The target, a DUF2750 domain-containing protein from Gammaproteobacteria: MSKLTSDIQANLELFVAETQQSKLVWGMRNEEGWLSCDSTEFENSEVMPFWSSKEDAQTHNVEEWSDFEVLEIPLDIFVEDWLLTLAEDGVLVGTNWNSQLEGKELEPSDLAKMYLD

The starting binder, a nanobody: QVQLVESGGGLVQAGGSLRLSCAASRRLFRFSSMAWFRQAPGKEREFVAKISSYGDTTTYGDSVKGRFTISRDKGKNTVYLQMDSLKPEDTAVYYCAAFQPRVIGGGVVTYAYWGQGTQVTVSS

The site was largely acidic. Target residues E32 to D38 offered backbone hydrogen bonds, with W34, M48 and W82 forming a hydrophobic patch on one side and C37, W65 and F68 another. In the starting binder, CDR1 met the first patch and the target helix bearing D81 and T85, CDR2 reached target R29 and E32, and CDR3 ran along target S36 to D38.

Residues are numbered sequentially along each chain, not by an antibody scheme. All structures were predicted, and every outcome was computed from them rather than measured.

## Candidate 1: R26Y and K50R

R26Y in CDR1 and K50R in CDR2 together scored below the starting design. Tyrosine still lay against target T85, but lost the hydrogen bond to it and replaced the salt bridge to D81 with a hydrogen bond. Arginine at 50 preserved the bridge to target E32. The missing charge pair at 26 seemed the likelier cost, though neither change was tested alone.

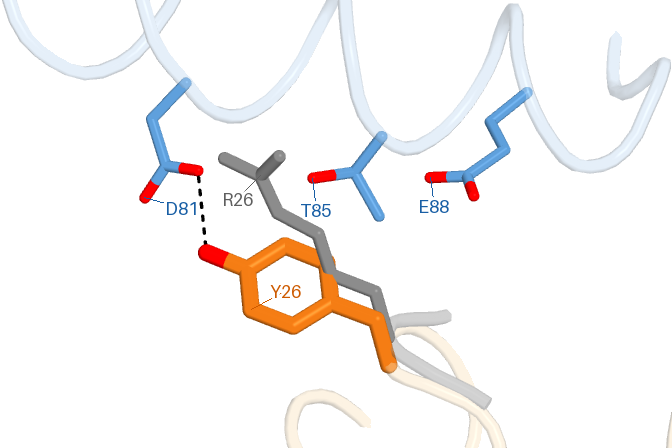
R26Y beside target D81, T85 and E88, with the old side chain in gray, the new one in orange and target residues in blue. Only one of the repeated predictions is pictured each time, with dashes for its possible hydrogen bonds; the description keeps to bonds found in a majority of the models.

## Candidate 2: S33A and Q100K

Pairing S33A in CDR1 with Q100K in CDR3 was expected to hurt, so the starting design stayed. Alanine kept the backbone pairing with target E32 but lacked the hydroxyl for serine's other hydrogen bonds there. Lysine exchanged a hydrogen bond to the target W34 backbone for a salt bridge with E46, and binder V103 lost its backbone bond to target D38. The new charge pair apparently could not repay those losses.

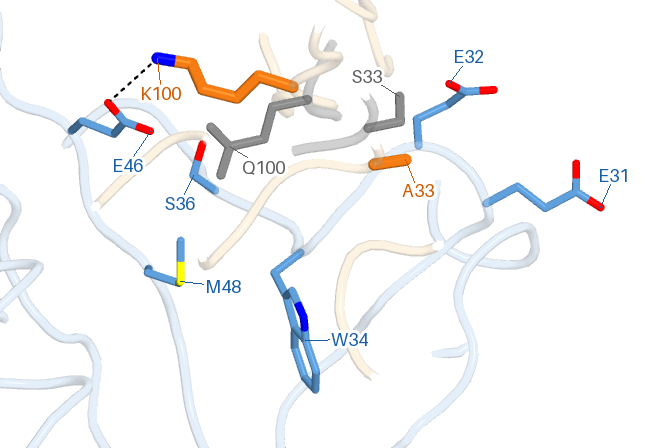
S33A and Q100K with target E32, W34 and E46.

## Candidate 3: R27K and V103Y

With R27K in CDR1 and V103Y in CDR3, the binder scored above the start and became the best design so far. Lysine retained the bridge to target E46 and contact with D89, adding V91. Tyrosine, like valine, paired its backbone with target S36 and D38 and rested on C37 and W65. Binder Y54 gained contact with target W34, and binder I104 with target D38. An aromatic ring may have covered target W65 better, but the credit could not be divided.

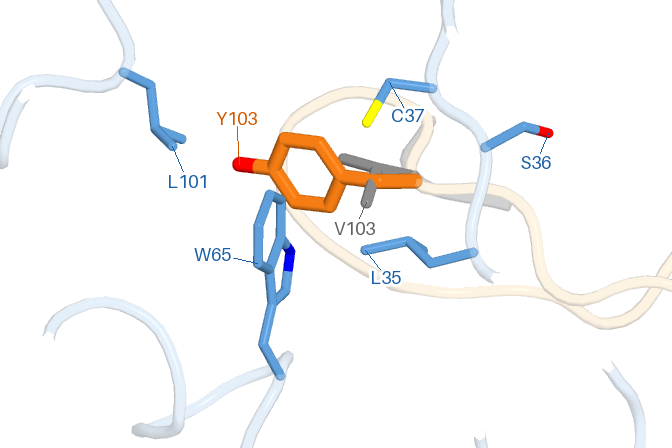
V103Y with target S36, C37 and W65.

## Candidate 4: T110Q

The CDR3 change T110Q scored about level with the best design so far and was not kept. Glutamine added a hydrogen bond to target E32, which threonine had only leaned on. Meanwhile binder Y54, F99 and P101 lost contact with target W34, E32 and N30, respectively, perhaps cancelling the gain.

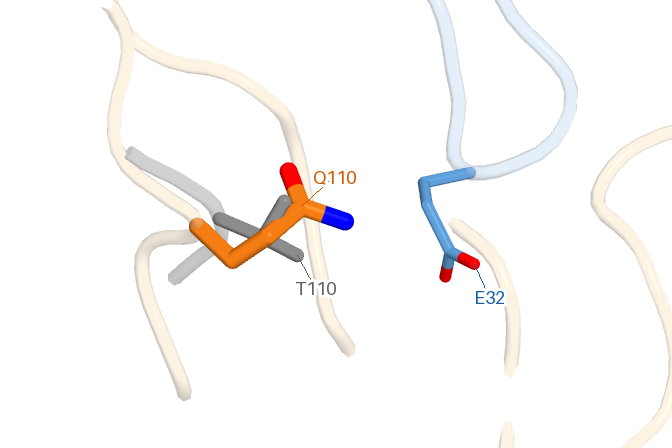
T110Q beside target E32.

## Candidate 5: F99Y and G107Y

F99Y and G107Y, both in CDR3, were together expected to make little difference, and neither was carried forward. Either ring at 99 lay against target E32. Tyrosine at 107 pressed on target E64, which glycine had only grazed, and the backbone of binder V108 gained a hydrogen bond to that glutamate. Extra contact with this flexible acidic side chain seemed worth little.

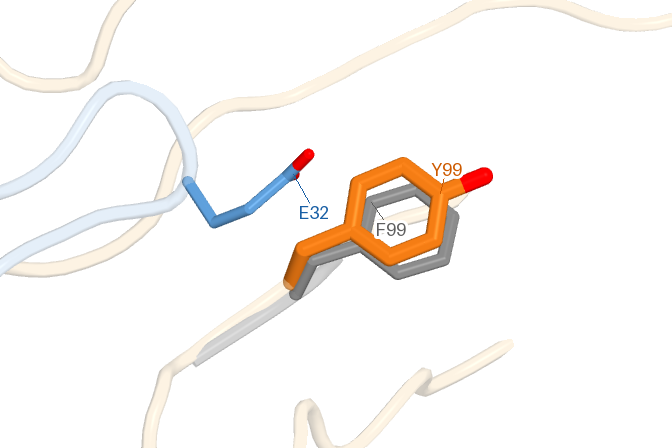
F99Y next to target E32.

## Candidate 6: R102G

R102G in CDR3 scored far below the best design so far. Arginine had stretched across target S36, C37 and E46, forming salt bridges with both D38 and E46. Glycine merely brushed target L35 and S36. Losing the packing and the positive charge between two acids probably explained the drop, and glycine may also have loosened the loop.

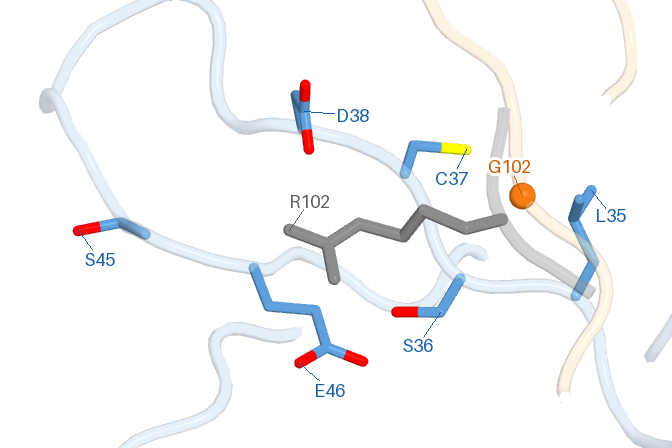
R102G with target S36, C37, D38 and E46.

## Candidate 7: F99Y and Y103E

Combining F99Y and Y103E in CDR3 was expected to hurt. Position 99 again kept its contact with target E32. Glutamate at 103 preserved the backbone pairing and even hydrogen-bonded to target W65, but brought a negative charge close to E64. Binder I104 also parted from target D38. Repulsion was the plausible cause, since F99Y had been tolerated in candidate 5.

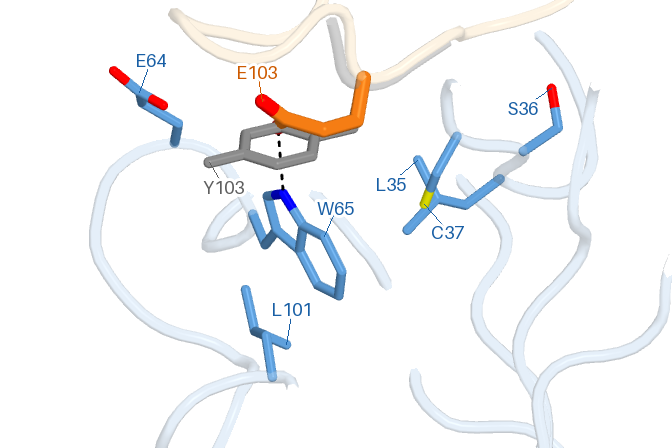
Y103E with target C37, E64 and W65.

## Candidate 8: G107K

G107K in CDR3 left the score about unchanged and was set aside. As with tyrosine there, the new side chain lay against target E64, and the backbone of binder V108 bonded to the same residue. Despite its complementary charge, lysine formed no salt bridge, suggesting a tolerant position with little to offer.

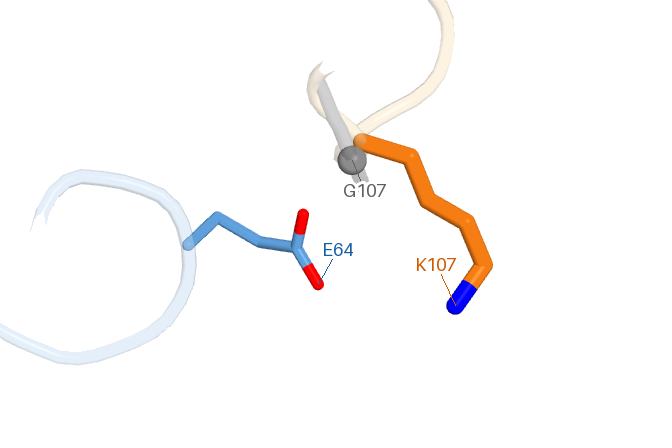
G107K beside target E64.

## Candidate 9: F31V

F31V in CDR1 was expected to help, and it joined K27 and Y103 in the best design so far. Phenylalanine had touched target W34, M48, W82, T85 and L86. Valine kept the backbone bond to target W34 and the packing with W34, M48 and W82, but no longer reached T85 or L86. The contacts alone did not explain the gain; a compact hydrophobic group may have fitted with less strain.

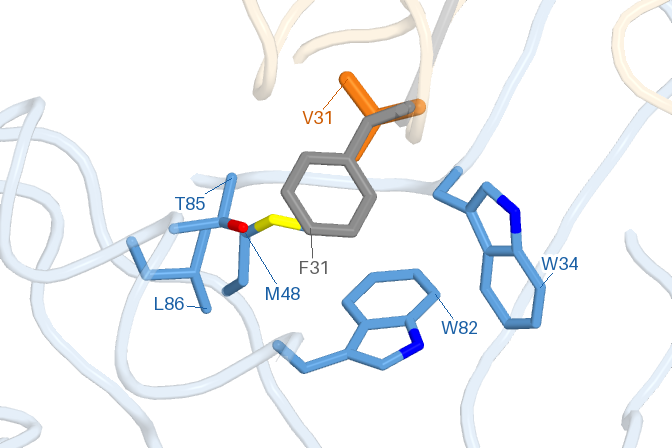
F31V among target W34, M48, W82, T85 and L86.

## Candidate 10: Y103V

The CDR3 reversion Y103V scored far below the best design so far. Tyrosine had covered target C37 and W65, and without it the binder could not be placed reliably. Valine had served at this position in the starting design, so the need for the larger ring appeared to depend on the surrounding sequence, which now included K27 and V31.

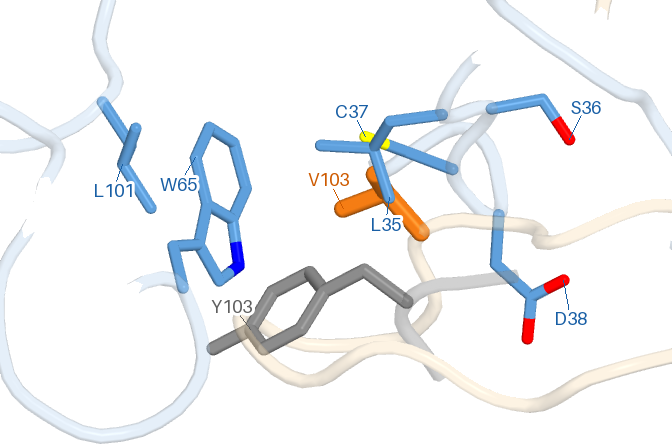
Y103V laid onto the earlier design's pose, with target C37, D38 and W65.

## Candidate 11: P101H

P101H in CDR3 was expected to hurt greatly. Proline had nestled among target N30, E32, G33, W34 and F68, with its backbone bonded to S36. The histidine variant yielded no trustworthy pose. A larger, polar ring probably fitted this close space poorly and gave up proline's restraint on the loop.

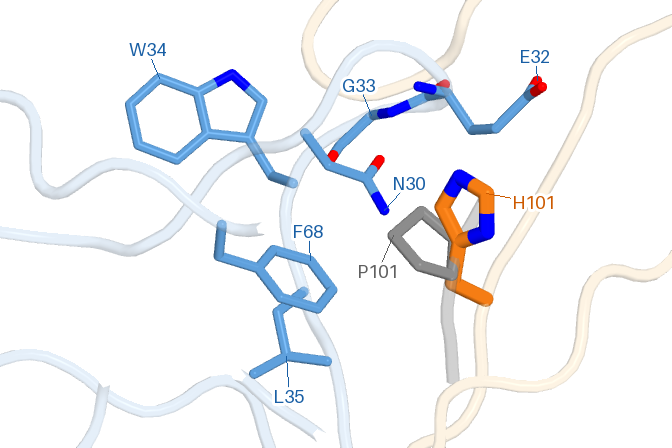
P101H overlaid on the earlier design's pose, among target N30, G33, W34 and F68.

## Candidate 12: Y54Q and Y103V

A candidate carrying Y54Q in CDR2 and Y103V in CDR3 scored far below the best design so far, and its placement was uncertain. Binder Y54 had touched target R29 and N30 and hydrogen-bonded to E69. Because removing the ring at 103 had already caused a similar drop alone, the result said little about glutamine at 54.

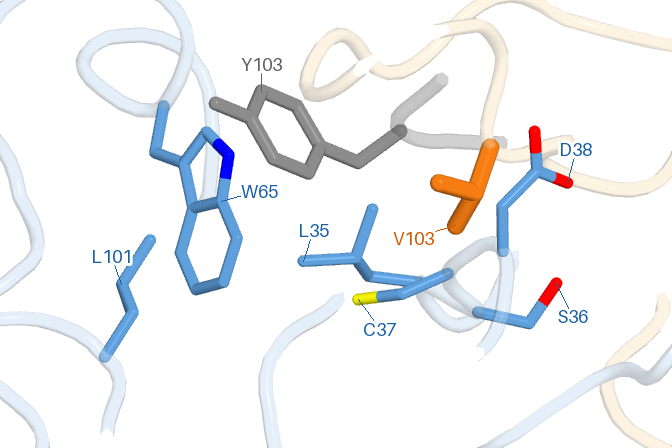
Y103V superimposed on the earlier design's pose, near target S36, C37 and W65.

## Candidate 13: Y54K and R102M

Y54K in CDR2 with R102M in CDR3 was expected to hurt badly, and no dependable pose emerged. Methionine offered length but no charge to sustain arginine's salt bridge with target D38. Lysine at 54 would have put a positive charge near target R29. Either change could have contributed.

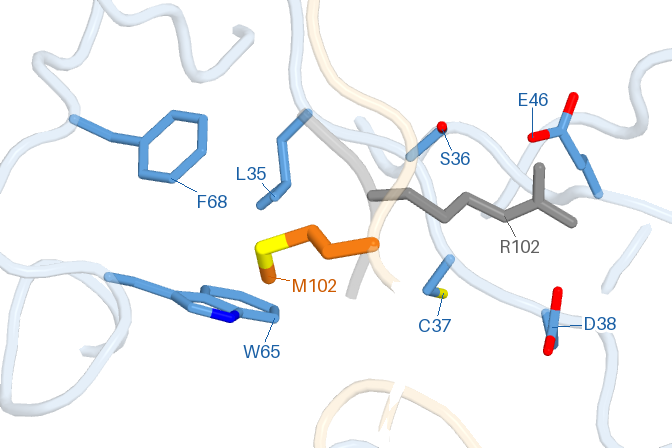
R102M with target S36, C37, D38 and E46.

## Candidate 14: R30M and Y54Q

R30M in CDR1 and Y54Q in CDR2 together scored above the best design so far, and both were kept. Methionine gave up the salt bridge to target D81 and lay along the helix against D81, W82 and T85. Glutamine replaced tyrosine's contacts with hydrogen bonds to target R29 and W34, also resting on W34. Nearby, binder S53 gained a hydrogen bond to target W34, and binder D56 a salt bridge with target R29. The gain may have come from this polar network, the helix packing, or both.

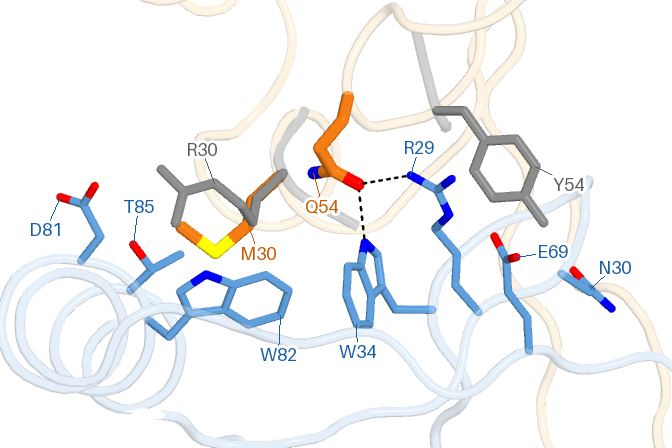
Y54Q and R30M with target R29, W34, D81, W82 and T85.

## Candidate 15: S32R and T110I

With S32R in CDR1 and T110I in CDR3, the score fell far below that of the best design so far. Arginine found no salt bridge and only skimmed target E32 and G33. Isoleucine kept threonine's contact with target E32 but offered that acid no polar group. Binder R26 shifted from target D81 and T85 to D89, hinting that CDR1 had been displaced, though the responsible change was not isolated.

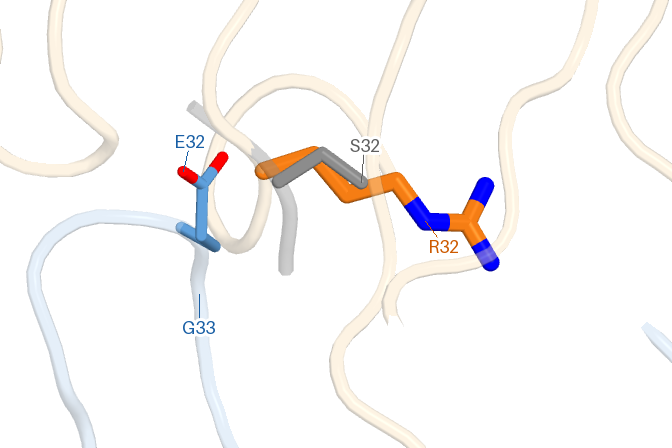
S32R beside target E32 and G33.

## Candidate 16: S53R and R102K

S53R in CDR2 and R102K in CDR3 were jointly expected to hurt severely, and the pose could not be resolved with confidence. Serine had hydrogen-bonded to target W34, where arginine may have been too bulky. Lysine at 102 kept the charge but lacked the broad guanidinium group that had spanned target D38 and E46. The two effects could not be separated.

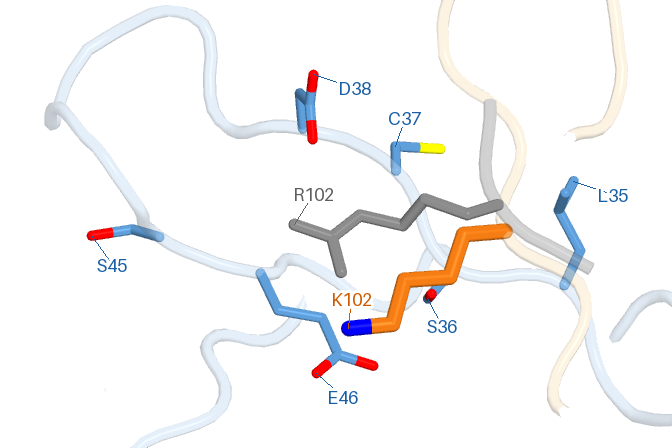
R102K laid onto the earlier design's pose, with target C37, D38 and E46.

## What the predictions favored

The best design overall was candidate 14, which carried R27K, R30M, F31V, Y54Q and V103Y. It scored far above the start, and its interface was predicted with confidence.

Its sequence: QVQLVESGGGLVQAGGSLRLSCAASRKLFMVSSMAWFRQAPGKEREFVAKISSQGDTTTYGDSVKGRFTISRDKGKNTVYLQMDSLKPEDTAVYYCAAFQPRYIGGGVVTYAYWGQGTQVTVSS

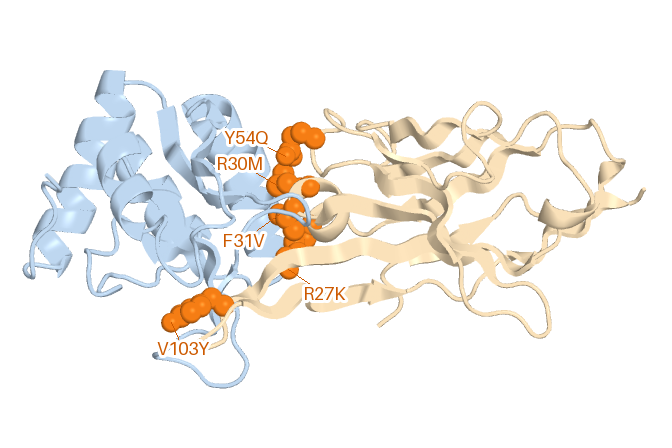
The final complex, with the target in pale blue, the binder in pale orange and the side chains that differ from the start as orange spheres.

The predictions favored a CDR3 paired backbone to backbone with target S36 and D38. It carried a compact proline at 101, an arginine at 102 between target D38 and E46, and a tyrosine at 103 against target C37 and W65. At each of these positions, a single replacement was enough to lower predicted binding sharply.

In CDR1, valine was preferred to phenylalanine at 31, against target W34 and M48. Positive side chains at binder positions 26, 27 and 50 met target D81, E46 and E32, respectively, while binder S33 hydrogen-bonded to target E32. Methionine at 30 and glutamine at 54 were favored as a pair, the first lying on the helix and the second joining binder S53 and D56 around target R29 and W34.

The predictions argued against removing the arginine at 102 and, less certainly because the changes came in pairs, against an acid at 103, bulky residues at 32 or 53, and loss of the charge at 26 or the hydroxyl at 33. Extra contacts from 107 and 110 brought no expected gain. Although the site was acidic, no candidate that added positive charge improved the score; charge appeared useful only where its geometry matched the target's acids.